Q: What surface of the target does the binder cover?

A: A mostly helical stretch at the N-terminus of a putative nucleic acid-binding Zn ribbon protein from Leucobacter, where nonpolar side chains lie among acidic ones. All structures and binding outcomes here are computed predictions, not laboratory measurements.

Q: The target sequence is: MLESVVVDMGWSSELEQARIIEEWPAFVGTATAEHTTVTGIRDGVLEIQCDSTTWATELRRLRAEMLTRLLTEYPDSEIRDLRFRAPGAPSWRHGPRVVPGRGPRDTYG

The starting binder, an 85-residue minibinder, is: HPLIRQVARLVLALDREFRRPSPSIPVLGSILLQIVERAIQLIEEAEAAGDEEATRRYKRALERIIREFNRNLRELLEERARAAQ

Predicted structure:
Amino acid sequence: MLESVVVDMGWSSELEQARIIEEWPAFVGTATAEHTTVTGIRDGVLEIQCDSTTWATELRRLRAEMLTRLLTEYPDSEIRDLRFRAPGAPSWRHGPRVVPGRGPRDTYG
Amino acid sequence: HPLIRQVARLVLALDREFRRPSPSIPVLGSILLQIVERAIQLIEEAEAAGDEEATRRYKRALERIIREFNRNLRELLEERARAAQ
């Protein structure tokens, strides 16, 4: 197994972190995976970009449970927290002001 | 280290491809080349930093990965030769 070379070089935590990134869809489930992207790991914090504010808000509520499962499944990863980021500026406004159905609900950020 | 993590991801992909029922030699080669690219970046960064010990470690790691790859590839080809009896 080539992964034993990585372990022998003292990179077990990087190997476990690589597993987390590779196995993210299986860890969170396909539906959640479609709305999230692992953007990196910094200082033991797993950073996840969400594609909507709703996803970020709901996953933050599950953070402690998700972290517990993560540490159980990847005990050598040296992960200590999860960070869920909402999207930045809204993507856009699609139509002119006189679009049928226009209203305050079609705000853009 | 982000580059070491990228090498680790590629090593996992390589082990996974070797374990498939019918491994693809072109895919194996492509993954190995990506490992070599990241390892060269690690070596160049260590050299630029003047870190001779890290430079030697990264060169040794790349040599071991290539050696283990070749061992697994040889075993794959031998298995295919026996199956073609």

How do they meet?

A: The binder's first helix runs along the target from Met1 to Glu22, while its third helix meets target Leu2, Val5, Asp8, Met9 and Trp11. Each trial makes replacements in the parent, the best binder so far, and is compared with it.

Q: Does changing arginine 5 to glutamate and aspartate 15 to glutamate enhance binding?

A: No, it reduces predicted binding. In the parent, Arg5 hydrogen-bonds to target Gln17, and Asp15 to the backbone of target Leu2 and Glu3. The variant cannot be placed reliably. Extra negative charge may suit this acidic surface poorly, but neither replacement can be singled out.

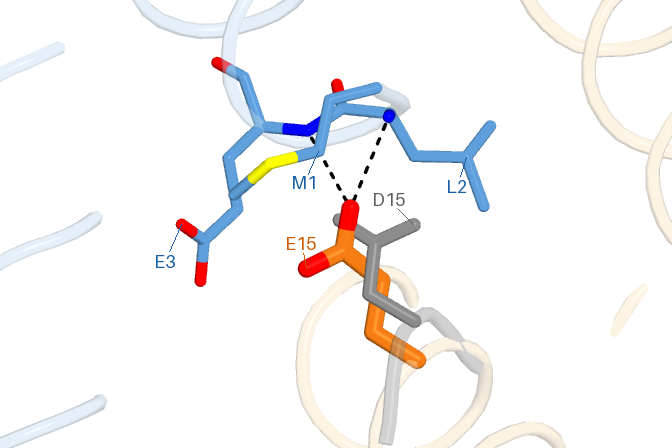
Aspartate 15 to glutamate beside target Met1, Leu2 and Glu3, with the old side chain gray, the new one orange and target residues blue. Only one of the repeated predictions is pictured each time, with dashes for its possible hydrogen bonds; a bond that most other predictions lack is treated as absent in the text.

Q: Could leucine 12 to phenylalanine, with glutamate 68 to alanine, give a tighter hold?

A: No, a looser hold is predicted. Binder Leu12 nestles among target Glu3, Leu15, Ala18 and Arg19, and binder Glu68 touches target Leu2. No dependable arrangement emerges for the variant. The ring may be too bulky, or the lost glutamate may matter.

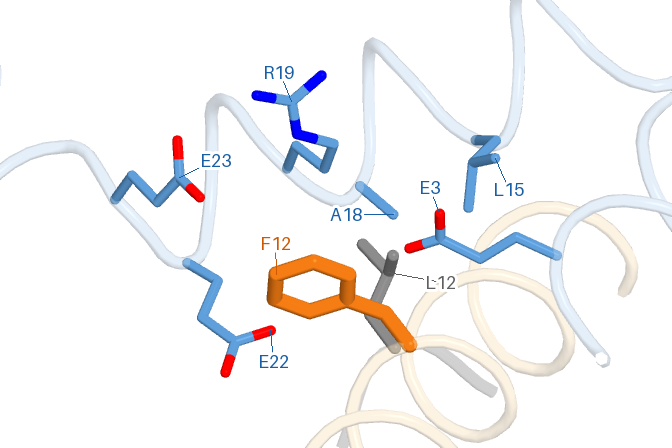
Leucine 12 to phenylalanine amid target Glu3, Leu15, Ala18 and Arg19.

Q: True or false: with arginine 5 to leucine, the binder no longer binds as well as the parent.

A: False; it is predicted to bind better, and this becomes the parent. Leu5, on the first helix, gives up the hydrogen bond to target Gln17 and contact with Ile41, but still rests against Gln17 and Ala18. A compact nonpolar side chain may cover this patch at less cost than a flexible, charged one.

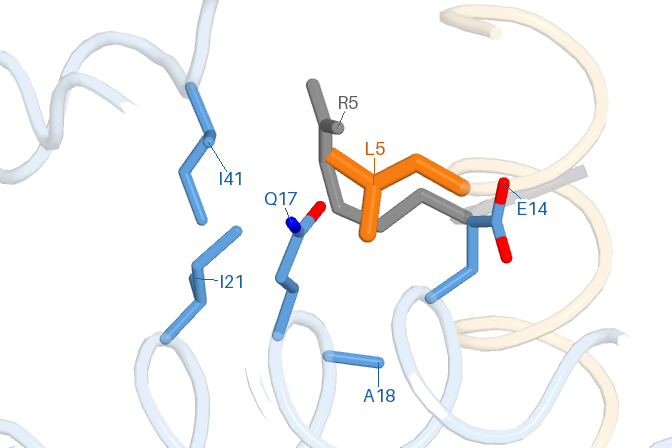
Arginine 5 to leucine near target Gln17, Ala18 and Ile41.

Q: Does the binder bind better with alanine 61 to isoleucine?

A: No, worse in the prediction. Both side chains reach from the third helix to target Met9 and Trp11, but binder Arg64 loses its packing against target Asp8. The branched isoleucine perhaps nudges the helix out of a close fit.

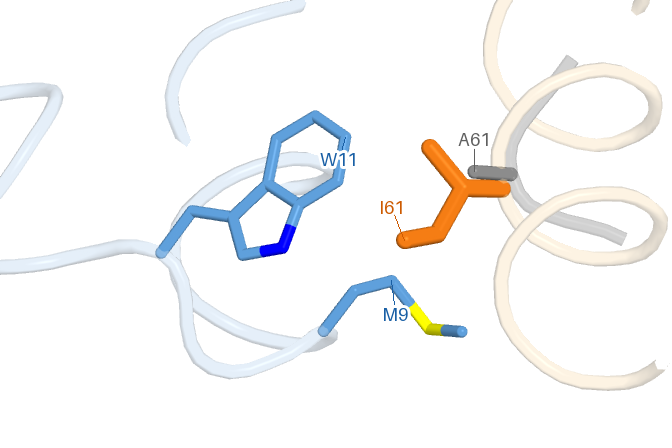
Alanine 61 to isoleucine beside target Met9 and Trp11.

Q: Does leucine 5 to arginine, together with alanine 81 to arginine, enhance binding?

A: No, it reduces modelled binding. Arg5 regains its hydrogen bond to target Gln17 and makes one to the backbone of Ile41, while binder position 81 has no lasting contact in either form. This fits the earlier preference for leucine, though Arg81 could contribute. Extra hydrogen bonds need not make a better design.

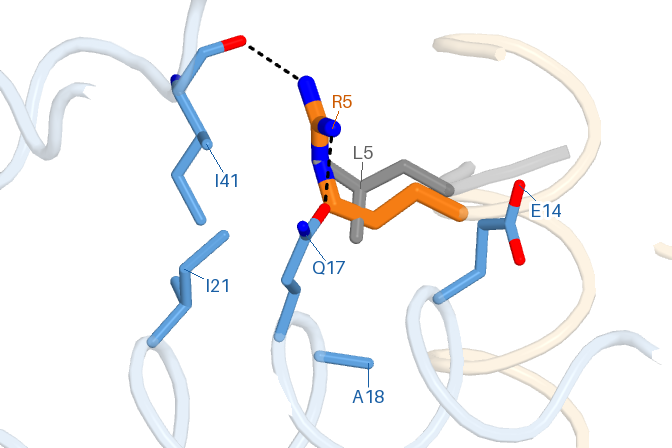
Leucine 5 to arginine near target Glu14, Gln17, Ala18 and Ile41.

Q: Could isoleucine 4 to methionine, plus tyrosine 58 to methionine, tighten the hold?

A: No, the expected hold is far looser. The parent's Ile4 and Tyr58 both lie against target Trp11, with Ile4 also touching Glu14. The variant's placement is uncertain. Flexible methionines may support the tryptophan ring less well than a branched side chain and an aromatic one.

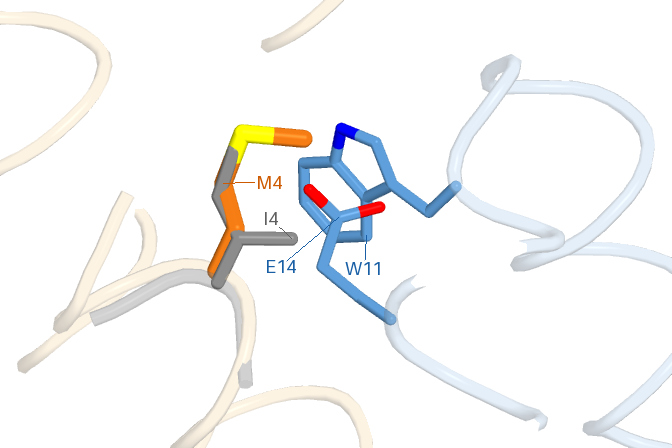
Isoleucine 4 to methionine beside target Trp11 and Glu14.

Q: True or false: with leucine 5 to tyrosine and isoleucine 65 to tryptophan, binding falls short of the parent's.

A: True, it is predicted to bind less well. Tyr5 adds contact with target Ile21. Where Ile65 only grazes target Leu2 and Val5, Trp65 covers them, reaches Val6 and Trp11, and hydrogen-bonds to the Leu2 backbone. However, binder Arg9, Asp15 and Ala61 lose target Ile21, Met1 and Trp11 respectively, so the large rings may displace useful packing.

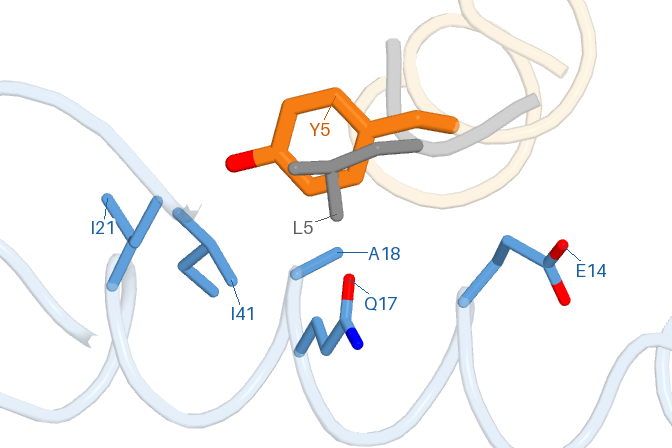
Leucine 5 to tyrosine near target Gln17, Ala18 and Ile21.

Q: Does it bind better with alanine 8 to glutamate?

A: No, far worse by prediction. Binder Ala8 sits against target Glu14 and Leu15, and the variant has no trustworthy bound position. Glutamate probably crowds this spot while bringing like charges together.

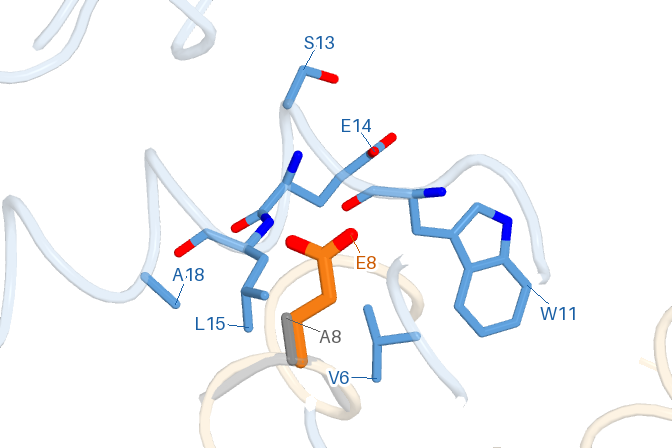
Alanine 8 to glutamate, overlaid on the parent's pose, among target Val6, Trp11, Glu14 and Leu15.

Q: Does isoleucine 4 to methionine, paired with leucine 14 to methionine, enhance binding?

A: No, it greatly reduces computed binding. In the parent, Ile4 meets target Trp11 and Glu14, and Leu14 meets target Leu2; the variant's contacts cannot be assigned with confidence. Methionine at binder position 4 recurs in another large loss, which casts suspicion on it without isolating it.

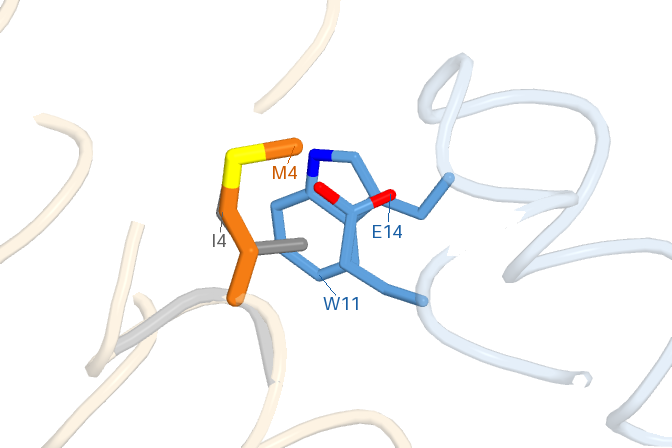
Isoleucine 4 to methionine with target Trp11 and Glu14.

Q: Could alanine 13 to arginine give a tighter hold?

A: Yes, a tighter hold is predicted, and the replacement is kept. Ala13 has no stable contact, whereas Arg13 reaches from the first helix to form a salt bridge with target Glu22. Binder Arg9 gains a bridge to it too, suggesting that this acidic residue favors a cluster of positive partners.

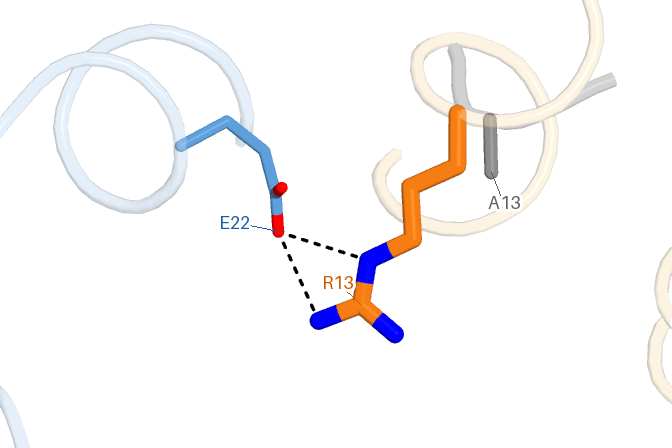
Alanine 13 to arginine beside target Glu22.

Q: True or false: with valine 7 to isoleucine and glycine 29 to alanine, it no longer matches the parent's binding.

A: False; it binds better in the prediction, and both carry forward. Neither position steadily touches the target before or after, but binder Leu42 now meets target Trp11, and binder Glu68 meets target Met1. Alanine may steady the second helix, or isoleucine may adjust internal packing; their contributions are not separable.

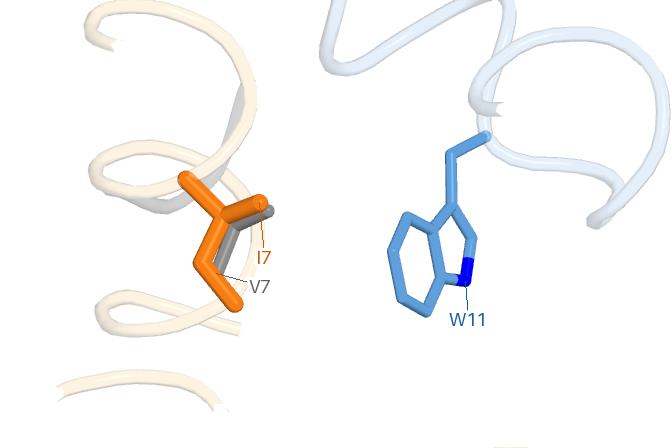
Valine 7 to isoleucine near target Trp11.

Q: Does it bind better with isoleucine 4 to histidine and alanine 61 to tyrosine?

A: No, modelled binding is worse. His4 keeps contact with target Trp11 and Glu14 and adds a hydrogen bond to Trp11. Tyr61 stays on target Met9 and hydrogen-bonds to the Asp8 backbone, but leaves Trp11. Binder Phe18 also loses target Leu2, and binder Glu68 its hydrogen bond to target Met1, so the new bonds may come at the expense of overall fit.

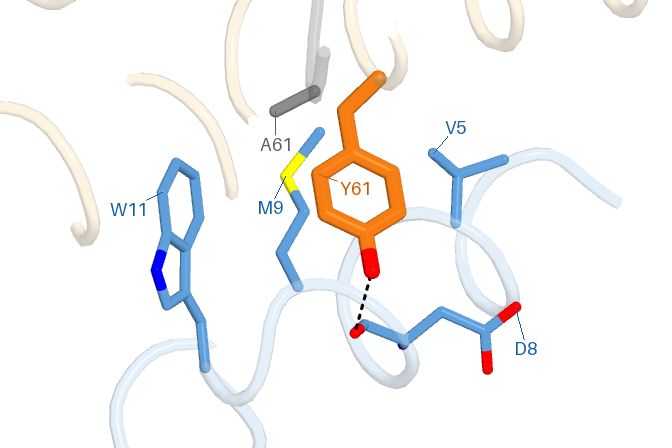
Alanine 61 to tyrosine among target Val5, Asp8, Met9 and Trp11.

Q: Does valine 36 to proline, with asparagine 70 to isoleucine, enhance binding?

A: Yes, it enhances predicted binding, and both join the parent. These positions, in the second and third helices, have no consistent target contact in either form, and binder Arg64 loses packing against target Asp8. The contacts do not explain the gain, and proline usually disturbs a helix.

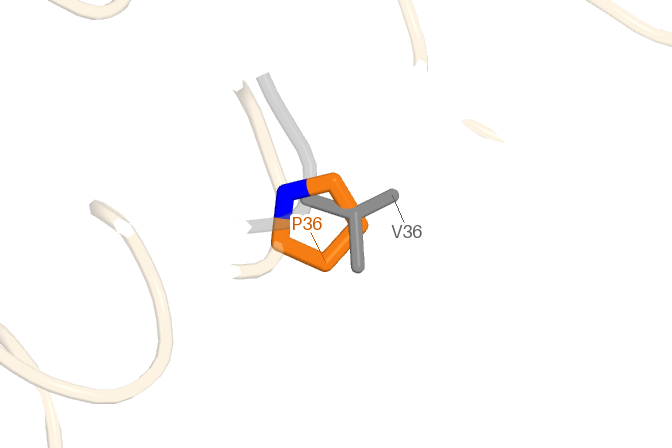
Valine 36 to proline, with no target residue close enough to draw.

Q: Could arginine 9 to asparagine tighten the hold?

A: No, the computed hold is far looser. Arg9 lies across target Ala18 and Ile21 and pairs with Glu22, while Asn9 merely brushes Ala18. Binder Arg13 loses its bridge to target Glu22 as well. Arginine's length and charge both seem useful here.

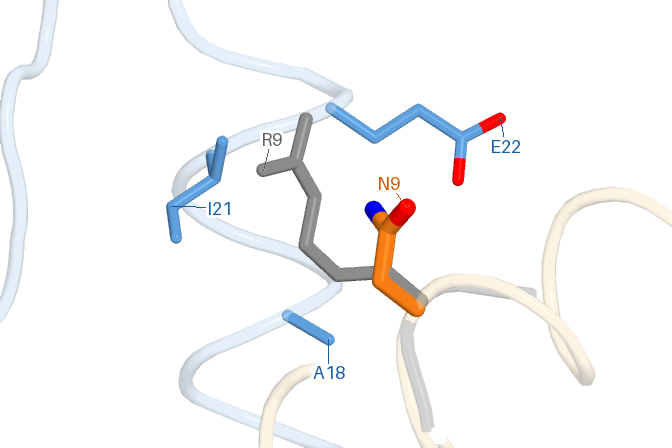
Arginine 9 to asparagine near target Ala18, Ile21 and Glu22.

Q: True or false: with arginine 13 to glutamate and aspartate 15 to glutamate, it binds less well than the parent.

A: True, it is predicted to bind far less well. Glu13 loses hold of target Glu22, plausibly through repulsion, and binder Arg9 loses its salt bridge too. Glu15 retains aspartate's hydrogen bonds to the backbone of target Leu2 and Glu3, and remains close to the like charge of Glu3.

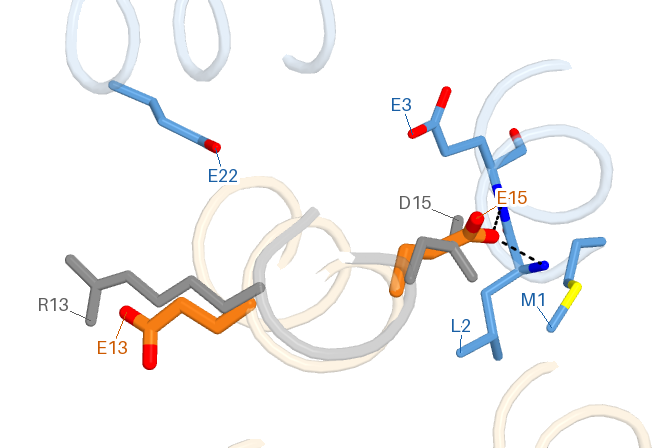
Aspartate 15 to glutamate and arginine 13 to glutamate, with target Met1, Leu2, Glu3 and Glu22.

Q: Does it bind better with arginine 19 to glutamine?

A: No, predicted binding is about the same, so the parent stays. Arg19 skims target Met1 and Glu3, while Gln19 settles against Met1. This edge of the interface appears to accept either.

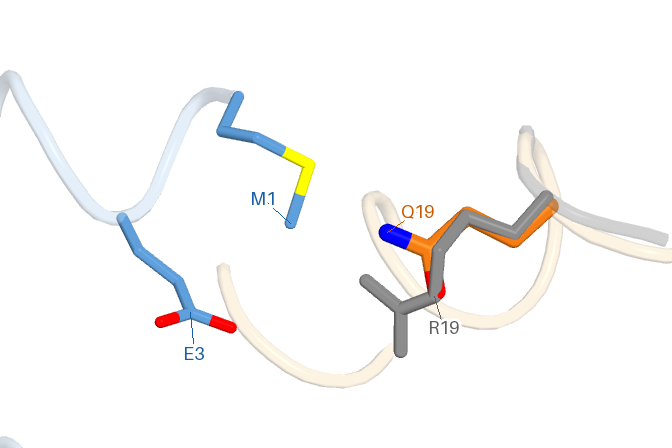
Arginine 19 to glutamine beside target Met1 and Glu3.

Q: Does arginine 13 to glutamate alone enhance binding?

A: No, it reduces expected binding. Target Glu22 again loses its bridges to binder positions 9 and 13, and binder Arg57 leaves target Met9. The drop is smaller than with binder Glu15 also present, suggesting that lengthening Asp15 has its own cost despite the preserved hydrogen bonds.

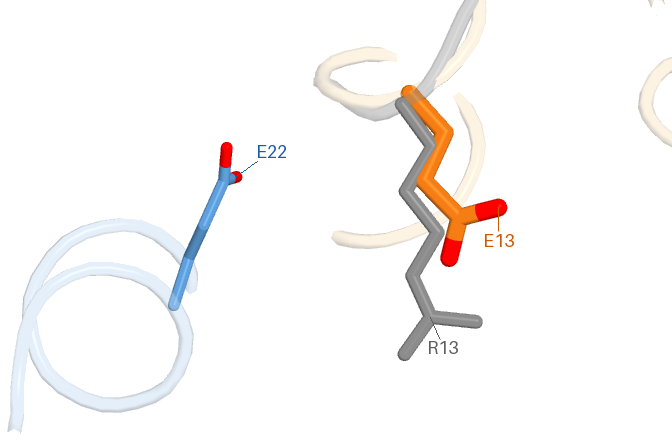
Arginine 13 to glutamate near target Glu22.

Q: Could isoleucine 4 to arginine, with aspartate 15 to glutamate, give a tighter hold?

A: No, the modelled hold is looser. Arg4 keeps contact with target Trp11 and adds a salt bridge to Glu14, and binder Glu15 keeps the backbone hydrogen bonds. Yet binder Ala61 loses target Trp11, and binder Glu68 loses target Met1. These losses may outweigh the new bridge, and either replacement could be responsible.

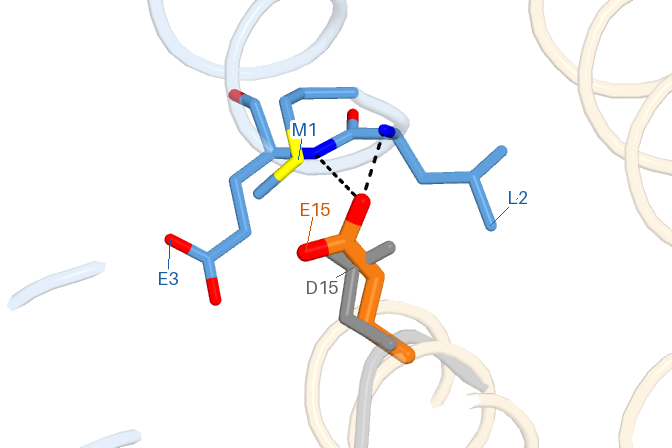
Aspartate 15 to glutamate beside target Met1, Leu2 and Glu3.

Q: Which design is best overall?

A: The one combining arginine 5 to leucine, alanine 13 to arginine, valine 7 to isoleucine, glycine 29 to alanine, valine 36 to proline and asparagine 70 to isoleucine. It is predicted to bind far better than the start, with a confidently modelled interface.

Its sequence is: HPLILQIARLVLRLDREFRRPSPSIPVLASILLQIPERAIQLIEEAEAAGDEEATRRYKRALERIIREFIRNLRELLEERARAAQ

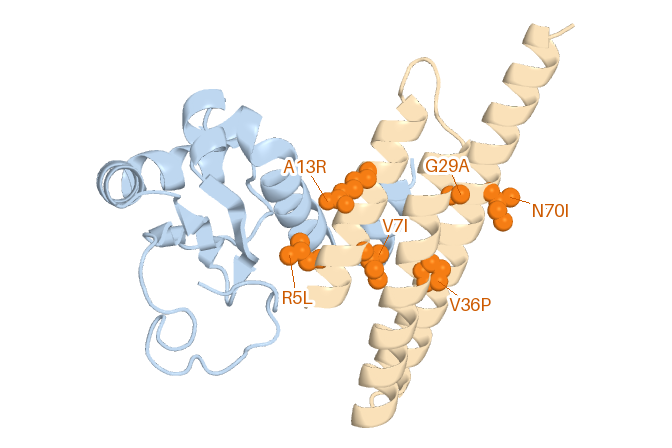
The whole final complex, with the target pale blue, the binder pale orange and side chains that differ from the start as orange spheres.

Q: What does this target want from a binder?

A: The predictions favor a closely fitting nonpolar face on the first helix: Ile4 against target Trp11, Leu5 over target Gln17, Ala18 and Ile21, and a small Ala8 against target Leu15. Binder Leu12 also covers target Leu15, while binder Val11, Leu14 and Phe18 surround target Leu2. On the third helix, they favor Tyr58 and a small Ala61 beside target Trp11.

They also favor long, positive side chains around target Glu22, supplied by binder Arg9, Arg13 and Arg16, and the short binder Asp15 at the target's N-terminal backbone. Evidence for binder positions 4, 12, 14, 15 and 58 comes from paired replacements, as do the gains away from the contact surface; positions 11, 16 and 18 are judged from contacts alone.

The predictions disfavor glutamate at binder positions 8 and 13, a short neutral side chain at 9, extra bulk at 61 and probably methionine at 4. Large rings or new polar bonds that come at the cost of existing packing also fare poorly.